Interviewer: The target is a lipocalin-like domain-containing protein from Bacteroidota: MLTVVAFTTMSCSEDDNNNNNNAAANLLAEELRNTAASGTWRVALYEDDGQNETSDYNGYAFTFAADGMLTATNGTNTVTGTWSVSVDSSSSNSSDDDGSDDSDDVDFNIFFASPPDFEELSDDWDIVSRTDTRIELIDISGGDGSIDYLTFVKN

The starting nanobody is: QVQLVESGGGLVQAGDSLRLSCAASGRTISDLYMAWFRQAPGKEREFVAAILGRYGKTYYADSVRGRFTISKDNAKNTVNLRMNSLKSEDTAIYYCAADDKGPTGSLEPVEDWDYWGQGTQVTVSS

Here is the predicted structure of the unmutated complex.
């Protein structure tokens, strides 16, 4: 009863599409965008298929601009790419009625065209955790279960 | 220090459903990487499913995808495995596992998981 009025003001047409899960995913996505867009960030962990490559990004400060521009600079070199946070309603679900957040629907997207060290950060990353100063991302290959990790920590 | 205790195992018939639970103590599960593994008689322990980190990213072995669902209950500090459409080849001891930092390279190697329960037996008769 208490949630019916608030729920119906937005949309009732997606009841069979897990509208509550989409609403939770949209809230998480908005919070993630706001967190990332504040301040500058450094790579605290990048692990590519079991190989720790974090040191490749030493000295780089990352800026996730609200307009979707992503800039990494170490004061000498500047690399520009794009970022976004999207909600993918077709991904796997966790709809077991357990009340869990449905973060499987939220992607943290990063794209750099070059150079190779930054191009390899390009992916549709899944979020593992977020605080005001830490964003932990993961990418799991569906084929063999291999894992990439990417963690940003605020400067 | 994390302690894990599995429950919910038993004897069922093929096609039945069963729900396993893993109660964690010593830490909250919200920040842990958690998984279920299983070990059939005469075989090595194999990965079944994982639920990762605060937001609950899930991953399943191919043999159980679509039939099993891993989930967490933060209020009870438990991780659950709902097993539907059980088959005789699902007969195994099921183990709950947890890790603070997440596995390196892949989810499936047993050596990458620091904490283990003692297991619960699931037997599926044909």
């Amino acid at each position: 009863m208490l949630t019916v009025v608030a729920f119906t003001t937005m949309s009732c047409s997606e009841d069979d599409n897990n509208n509550n899960n989409n609403a939770a995913a949209n809230l998480l996505a908005e919070e993630l965008r706001n967190t990332a867009a504040s301040g500058t960030w450094r790579v605290a962990l990048y692990e590519d298929d079991g190989q720790n490559e974090t040191s490749d990004y030493n000295g780089y400060a990352f800026t996730f601009a609200a307009d979707g521009m992503l800039t990494a600079t170490n004061g000498t070199n500047t690399v520009t790419g794009t970022w976004s946070v999207s909600v993918d309603s077709s991904s796997s679900n966790s709809s077991d009625d357990d009340g869990s957040d449905d973060s499987d629907d939220v992607d943290f997207n990063i794209f750099f065209a070059s150079p190779p060290d930054f191009e390899e950060l390009s992916d549709d990353w899944d979020i593992v955790s977020r605080t005001d100063t830490r964003i932990e991302l993961i990418d799991i290959s569906g084929g063999d279960g291999s894992i990439d990790y990417l963690t940003f920590v605020k400067n | 220090q994390v302690q894990l205790v599995e429950s919910g195992g038993g004897l069922v018939q093929a096609g039945d459903s069963l729900r396993l639970s893993c109660a964690a103590s010593g830490r909250t599960i919200s920040d842990l990487y958690m998984a279920w593994f299983r070990q059939a008689p005469g075989k090595e322990r194999e990965f079944v499913a994982a639920i990762l980190g605060r937001y609950g990213k899930t991953y399943y072995a191919d043999s159980v995808r679509g039939r099993f669902t891993i989930s967490k209950d933060n209020a009870k500090n438990t991780v659950n495995l709902r097993m539907n459409s059980l088959k005789s080849e699902d007969t195994a001891i099921y183990y709950c596992a947890a890790d603070d930092k997440g596995p390196t390279g892949s989810l499936e190697p047993v050596e990458d998981w620091d904490y283990w329960g003692q297991g619960t037996q699931v037997t599926v008769s044909s």

Designer: The structures and binding effects, however plausible, are computed rather than measured.

Interviewer: Numbering each chain sequentially, what does the first step, Tyr55Asn in the nanobody's CDR2, do?

Designer: It is predicted to weaken binding greatly. Tyr55 rests against target Leu28, Ser103, Ile127, Val128 and Ser129, and its backbone hydrogen-bonds to Ser103 and Val128. The variant has no reliable pose, but small, polar asparagine probably covers this largely nonpolar patch poorly.

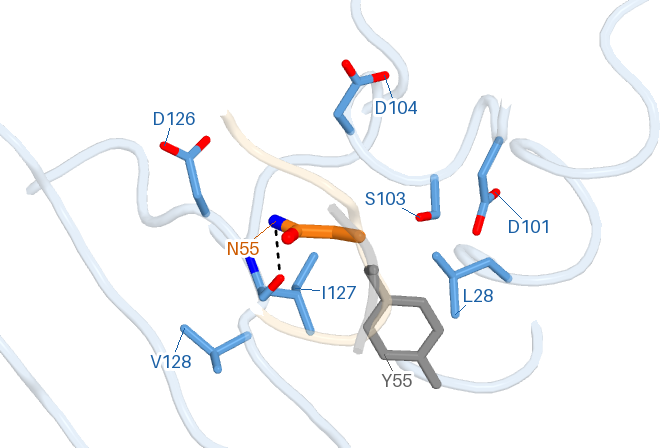
Tyr55Asn is shown near target Leu28, Ile127 and Val128, with the old side chain gray, the new one orange and target residues blue. These views use one predicted model apiece and draw its polar contacts as dashes; the text goes by what most predictions agree on, which may be fewer bonds.

Interviewer: What about Tyr55Phe?

Designer: Predicted affinity decreases, though less severely. Keeping the ring may preserve some packing. With the new placement uncertain, the contacts don't explain why losing the hydroxyl matters.

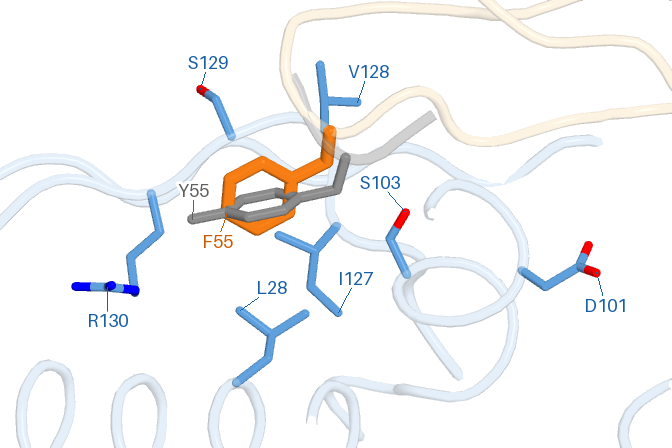
Tyr55Phe is shown with target Leu28, Ile127, Val128 and Ser129.

Interviewer: And Gly53Leu, in the same loop?

Designer: It is predicted to bind far worse. Gly53 only grazes target Val128, and the variant cannot be placed confidently. Leucine may crowd the loop or disfavor a backbone shape that glycine allows.

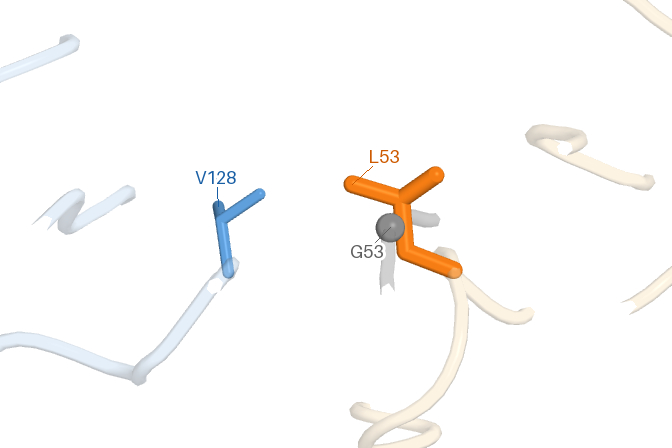
Gly53Leu is shown beside target Val128.

Interviewer: How does Gly56Ile, also in CDR2, fare?

Designer: Predicted binding is reduced. Gly56 makes only glancing contact with target Ser103 and Asp104. Isoleucine's contacts are unclear, but a branched, nonpolar side chain may suit neither the loop nor those polar neighbors.

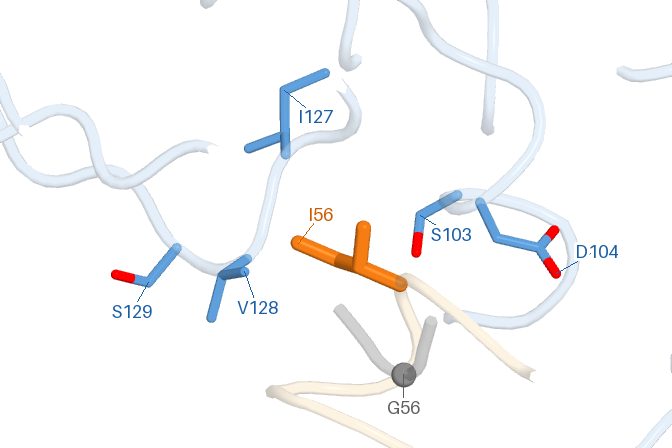
Gly56Ile appears with target Ser103, Asp104 and Val128.

Interviewer: What happens with Arg54Leu and Tyr55Leu together?

Designer: The pair is computed to be unfavorable. Binder Arg54 touches target Ser129 and forms a backbone hydrogen bond with Val128, beside the patch Tyr55 covers. The leucines yield no dependable pose. Nonpolar character alone seems insufficient here, although neither substitution can be blamed separately.

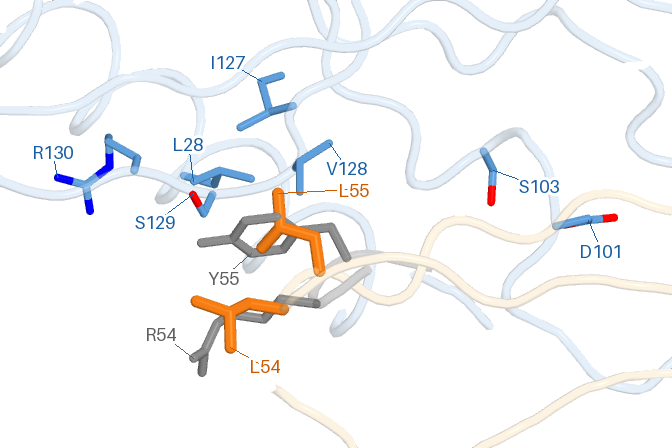
Arg54Leu and Tyr55Leu appear with target Leu28, Val128 and Ser129.

Interviewer: And Gly56Asp with Lys57Asp, further along CDR2?

Designer: Predicted affinity decreases sharply. Binder Lys57 forms a salt bridge with target Asp126, and Gly56 lies near target Asp104. The new geometry is uncertain, but adding acids beside acids plausibly causes repulsion, and losing glycine may also cost something.

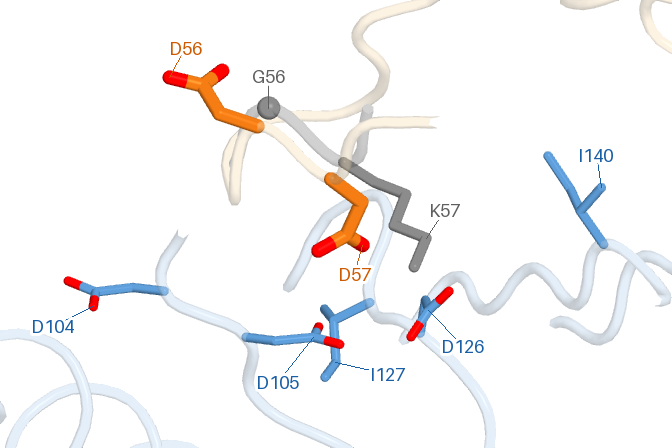
Gly56Asp and Lys57Asp are shown with target Asp104, Asp105 and Asp126.

Interviewer: What does Pro103Lys do in CDR3?

Designer: It is predicted to weaken binding. The backbone of binder Pro103 hydrogen-bonds to target Tyr149, while lysine's contacts are unresolved. Proline's rigid ring may help hold that backbone in position.

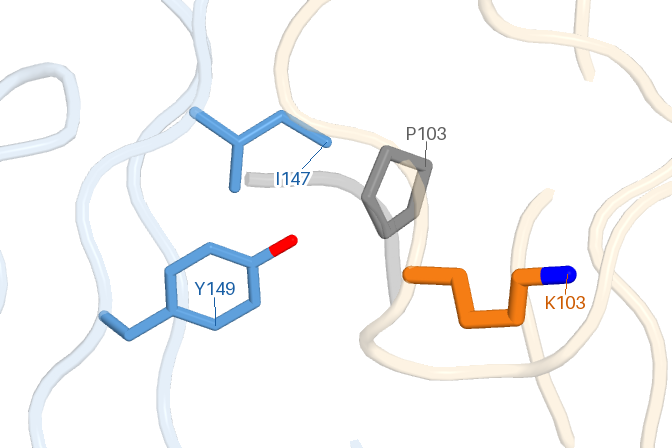
Pro103Lys is shown with target Ile147 and Tyr149.

Interviewer: How about Tyr55Trp with Pro103Ser?

Designer: That variant is predicted to bind worse, and has no trustworthy pose. Tryptophan may fit the patch around target Ile127 less well than tyrosine, or serine may loosen the backbone facing target Tyr149. This step cannot separate those effects.

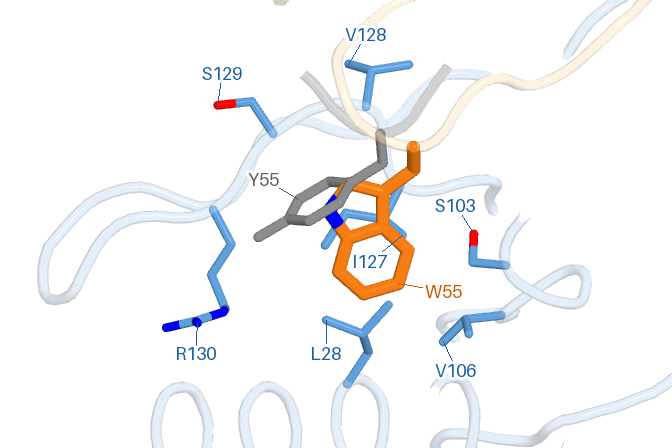
Tyr55Trp appears with target Leu28, Ile127 and Val128.

Interviewer: And Tyr55Gly with Thr104Gly?

Designer: Predicted binding is greatly reduced. These substitutions remove the ring lying against target Leu28 and Ile127, along with the side chain of the CDR3 threonine that touches target Gly50. No clear arrangement emerges, but lost packing and added flexibility are both plausible causes.

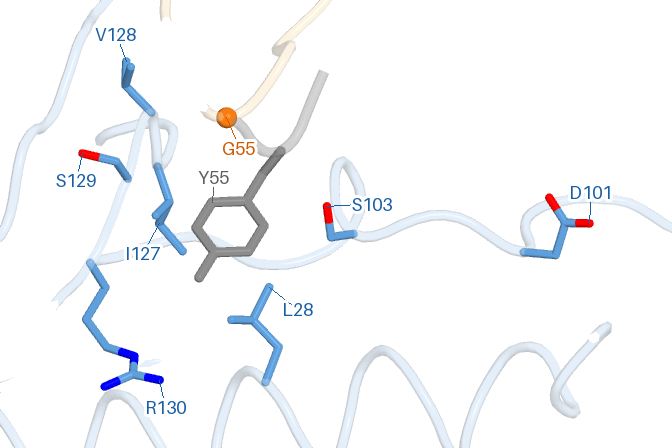
Tyr55Gly is shown with target Leu28, Ile127 and Ser129.

Interviewer: What comes of Arg54Ala in CDR2 with Gly105Leu in CDR3?

Designer: The combination is computed to be unfavorable, so the starting design remains the parent sequence. Both original residues make backbone-to-backbone hydrogen bonds, Arg54 with target Val128 and Gly105 with target Ile147. Either substitution might disturb that pairing, though the variant's pose is too uncertain to tell.

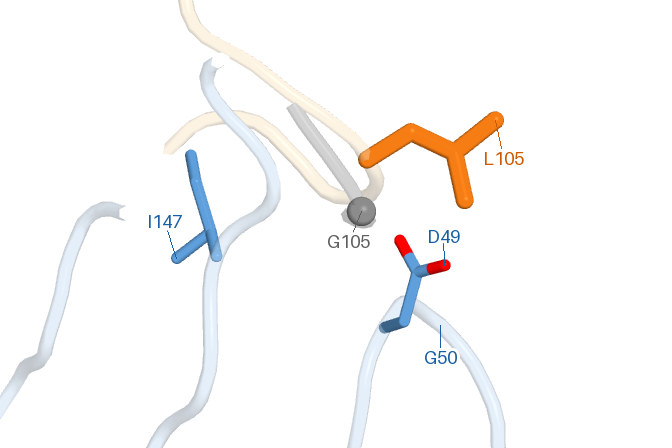
Gly105Leu appears with target Asp49, Gly50 and Ile147.

Interviewer: What about Lys57Ile in CDR2?

Designer: It is predicted to bind far better, and becomes the parent sequence. The salt bridge to target Asp126 disappears, but isoleucine still touches that residue and adds contacts with target Asp104 and Ile138. Binder Leu52 now reaches Ile138 too. The likely lesson is that burying nonpolar surface can outweigh a salt bridge, whose charges must shed water to pair.

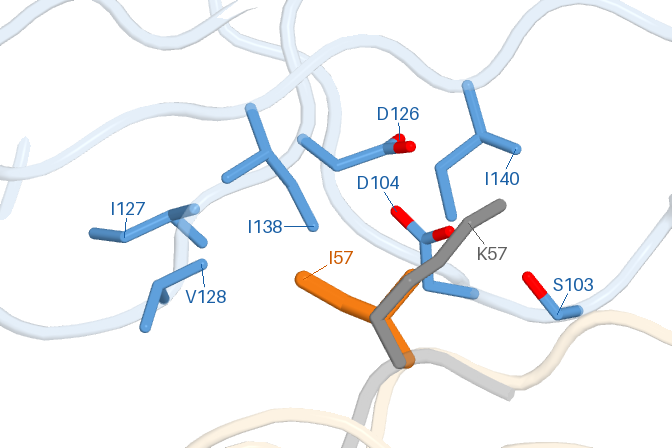
Lys57Ile is shown with target Asp104, Asp126 and Ile138.

Interviewer: From there, how do Gly53Leu and Ile57Thr fare?

Designer: Predicted affinity decreases steeply, and the pose becomes unreliable. Threonine offers target Ile138 less nonpolar surface than isoleucine does. However, Gly53Leu, beside target Val128, is already very unfavorable alone in the starting design, so threonine's share is unknown.

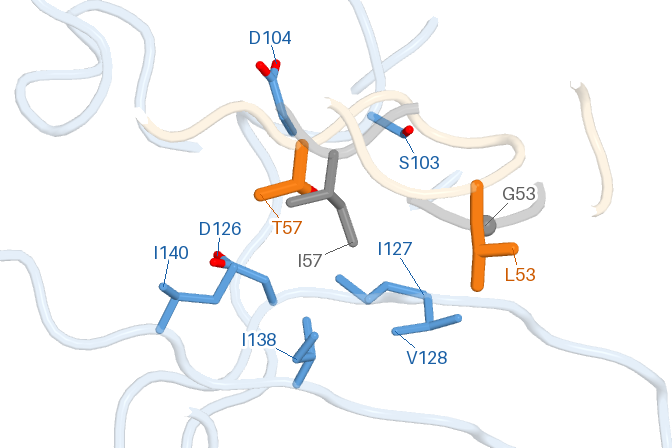
Gly53Leu and Ile57Thr appear with target Asp126, Val128 and Ile138.

Interviewer: And Thr104Arg with Ser106Asn, in CDR3?

Designer: Predicted binding is improved, and both join Ile57 in the parent sequence. Before this step, binder Thr104 touches target Glu47 and Gly50, whereas arginine keeps only Glu47. Binder Ser106 hydrogen-bonds to the backbones of target Asp144 and Gly145, while asparagine keeps the Asp144 bond and rests against Gly145. Binder Tyr59 also gains a hydrogen bond to the backbone of target Gly143. Arginine's charge may suit Glu47, although no salt bridge is modelled, and neither substitution can take the credit alone.

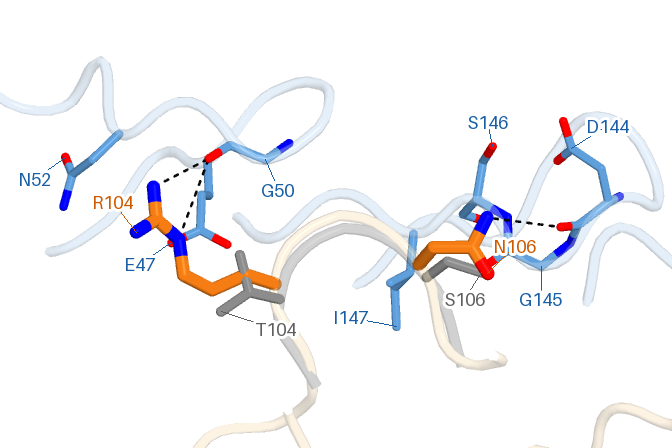
Thr104Arg and Ser106Asn are shown with target Glu47, Gly50, Asp144 and Gly145.

Interviewer: What does Tyr59Trp do in CDR2?

Designer: It is predicted to weaken binding. Tyr59 lies against target Ile140 and Gly145 and hydrogen-bonds to the backbones of Gly143 and Gly145. Tryptophan keeps the packing and adds target Ser141 and Gly142, but loses those bonds, while binder Glu108 loses contact with Gly145. The larger ring apparently cannot compensate for tyrosine's hydroxyl.

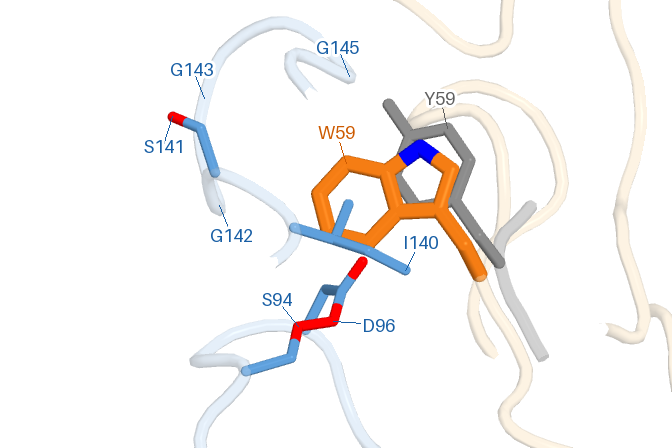
Tyr59Trp appears with target Ile140, Ser141, Gly142, Gly143 and Gly145.

Interviewer: How about Tyr33Pro in CDR1 with Lys101Tyr in CDR3?

Designer: Together they are computed to be very unfavorable. Binder Tyr33 leans on target Tyr149, which Lys101 only brushes. Proline removes an aromatic ring and may distort the backbone, but with paired substitutions and no settled pose, the cause stays open.

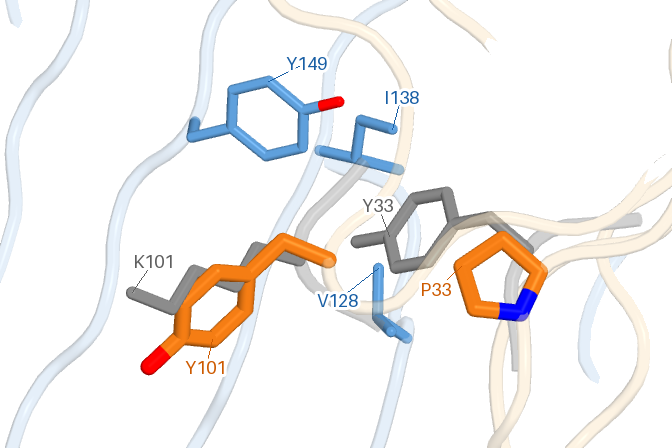
Tyr33Pro and Lys101Tyr are shown with target Val128, Ile138 and Tyr149.

Interviewer: And Leu107Gly in CDR3?

Designer: It is predicted to bind far worse. Leu107 nestles against target Ile140 and Ile147, and its backbone hydrogen-bonds to that of Gly145. The variant's placement is uncertain, but glycine has no side chain to cover those isoleucines, which probably explains the loss.

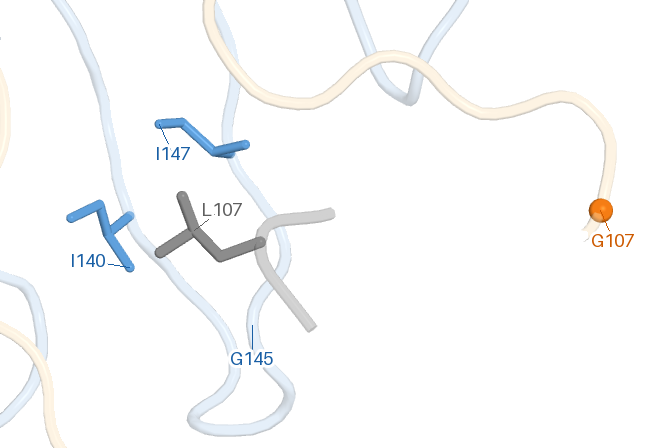
Leu107Gly is laid onto the earlier design's pose, with target Ile140, Gly145 and Ile147.

Interviewer: Which design comes out best overall?

Designer: The one carrying Lys57Ile, Thr104Arg and Ser106Asn, which has a confidently modelled interface and is predicted to bind far better than the start: QVQLVESGGGLVQAGDSLRLSCAASGRTISDLYMAWFRQAPGKEREFVAAILGRYGITYYADSVRGRFTISKDNAKNTVNLRMNSLKSEDTAIYYCAADDKGPRGNLEPVEDWDYWGQGTQVTVSS

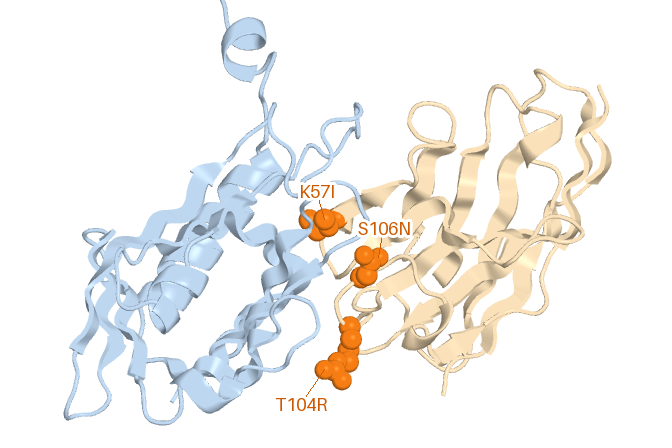
The final complex is shown with the target pale blue, the binder pale orange and the side chains that differ from the start as orange spheres.

Interviewer: What does this target want from a binder?

Designer: The predictions favor nonpolar cover for its strands. Binder Leu52 and Ile57 meet target Ile138, binder Leu107 covers target Ile140 and Ile147, and binder Tyr33 meets target Tyr149. At binder position 57, isoleucine is strongly preferred to lysine despite the nearby aspartates. Tyrosine is favored at 55, against target Leu28, Ile127 and Val128, and at 59, where it combines packing with hydrogen bonds to the target's glycine-rich loop.

In CDR3, the predictions favor Arg104 and Asn106 as a pair, facing target Glu47 and Asp144, with Pro103 retained. They also support keeping the binder's glycines at 53 and 56 and, less certainly, 105. They argue against bulk at those glycines, acids at 56 and 57 together, tryptophan at 59, and small side chains at 55 or 107.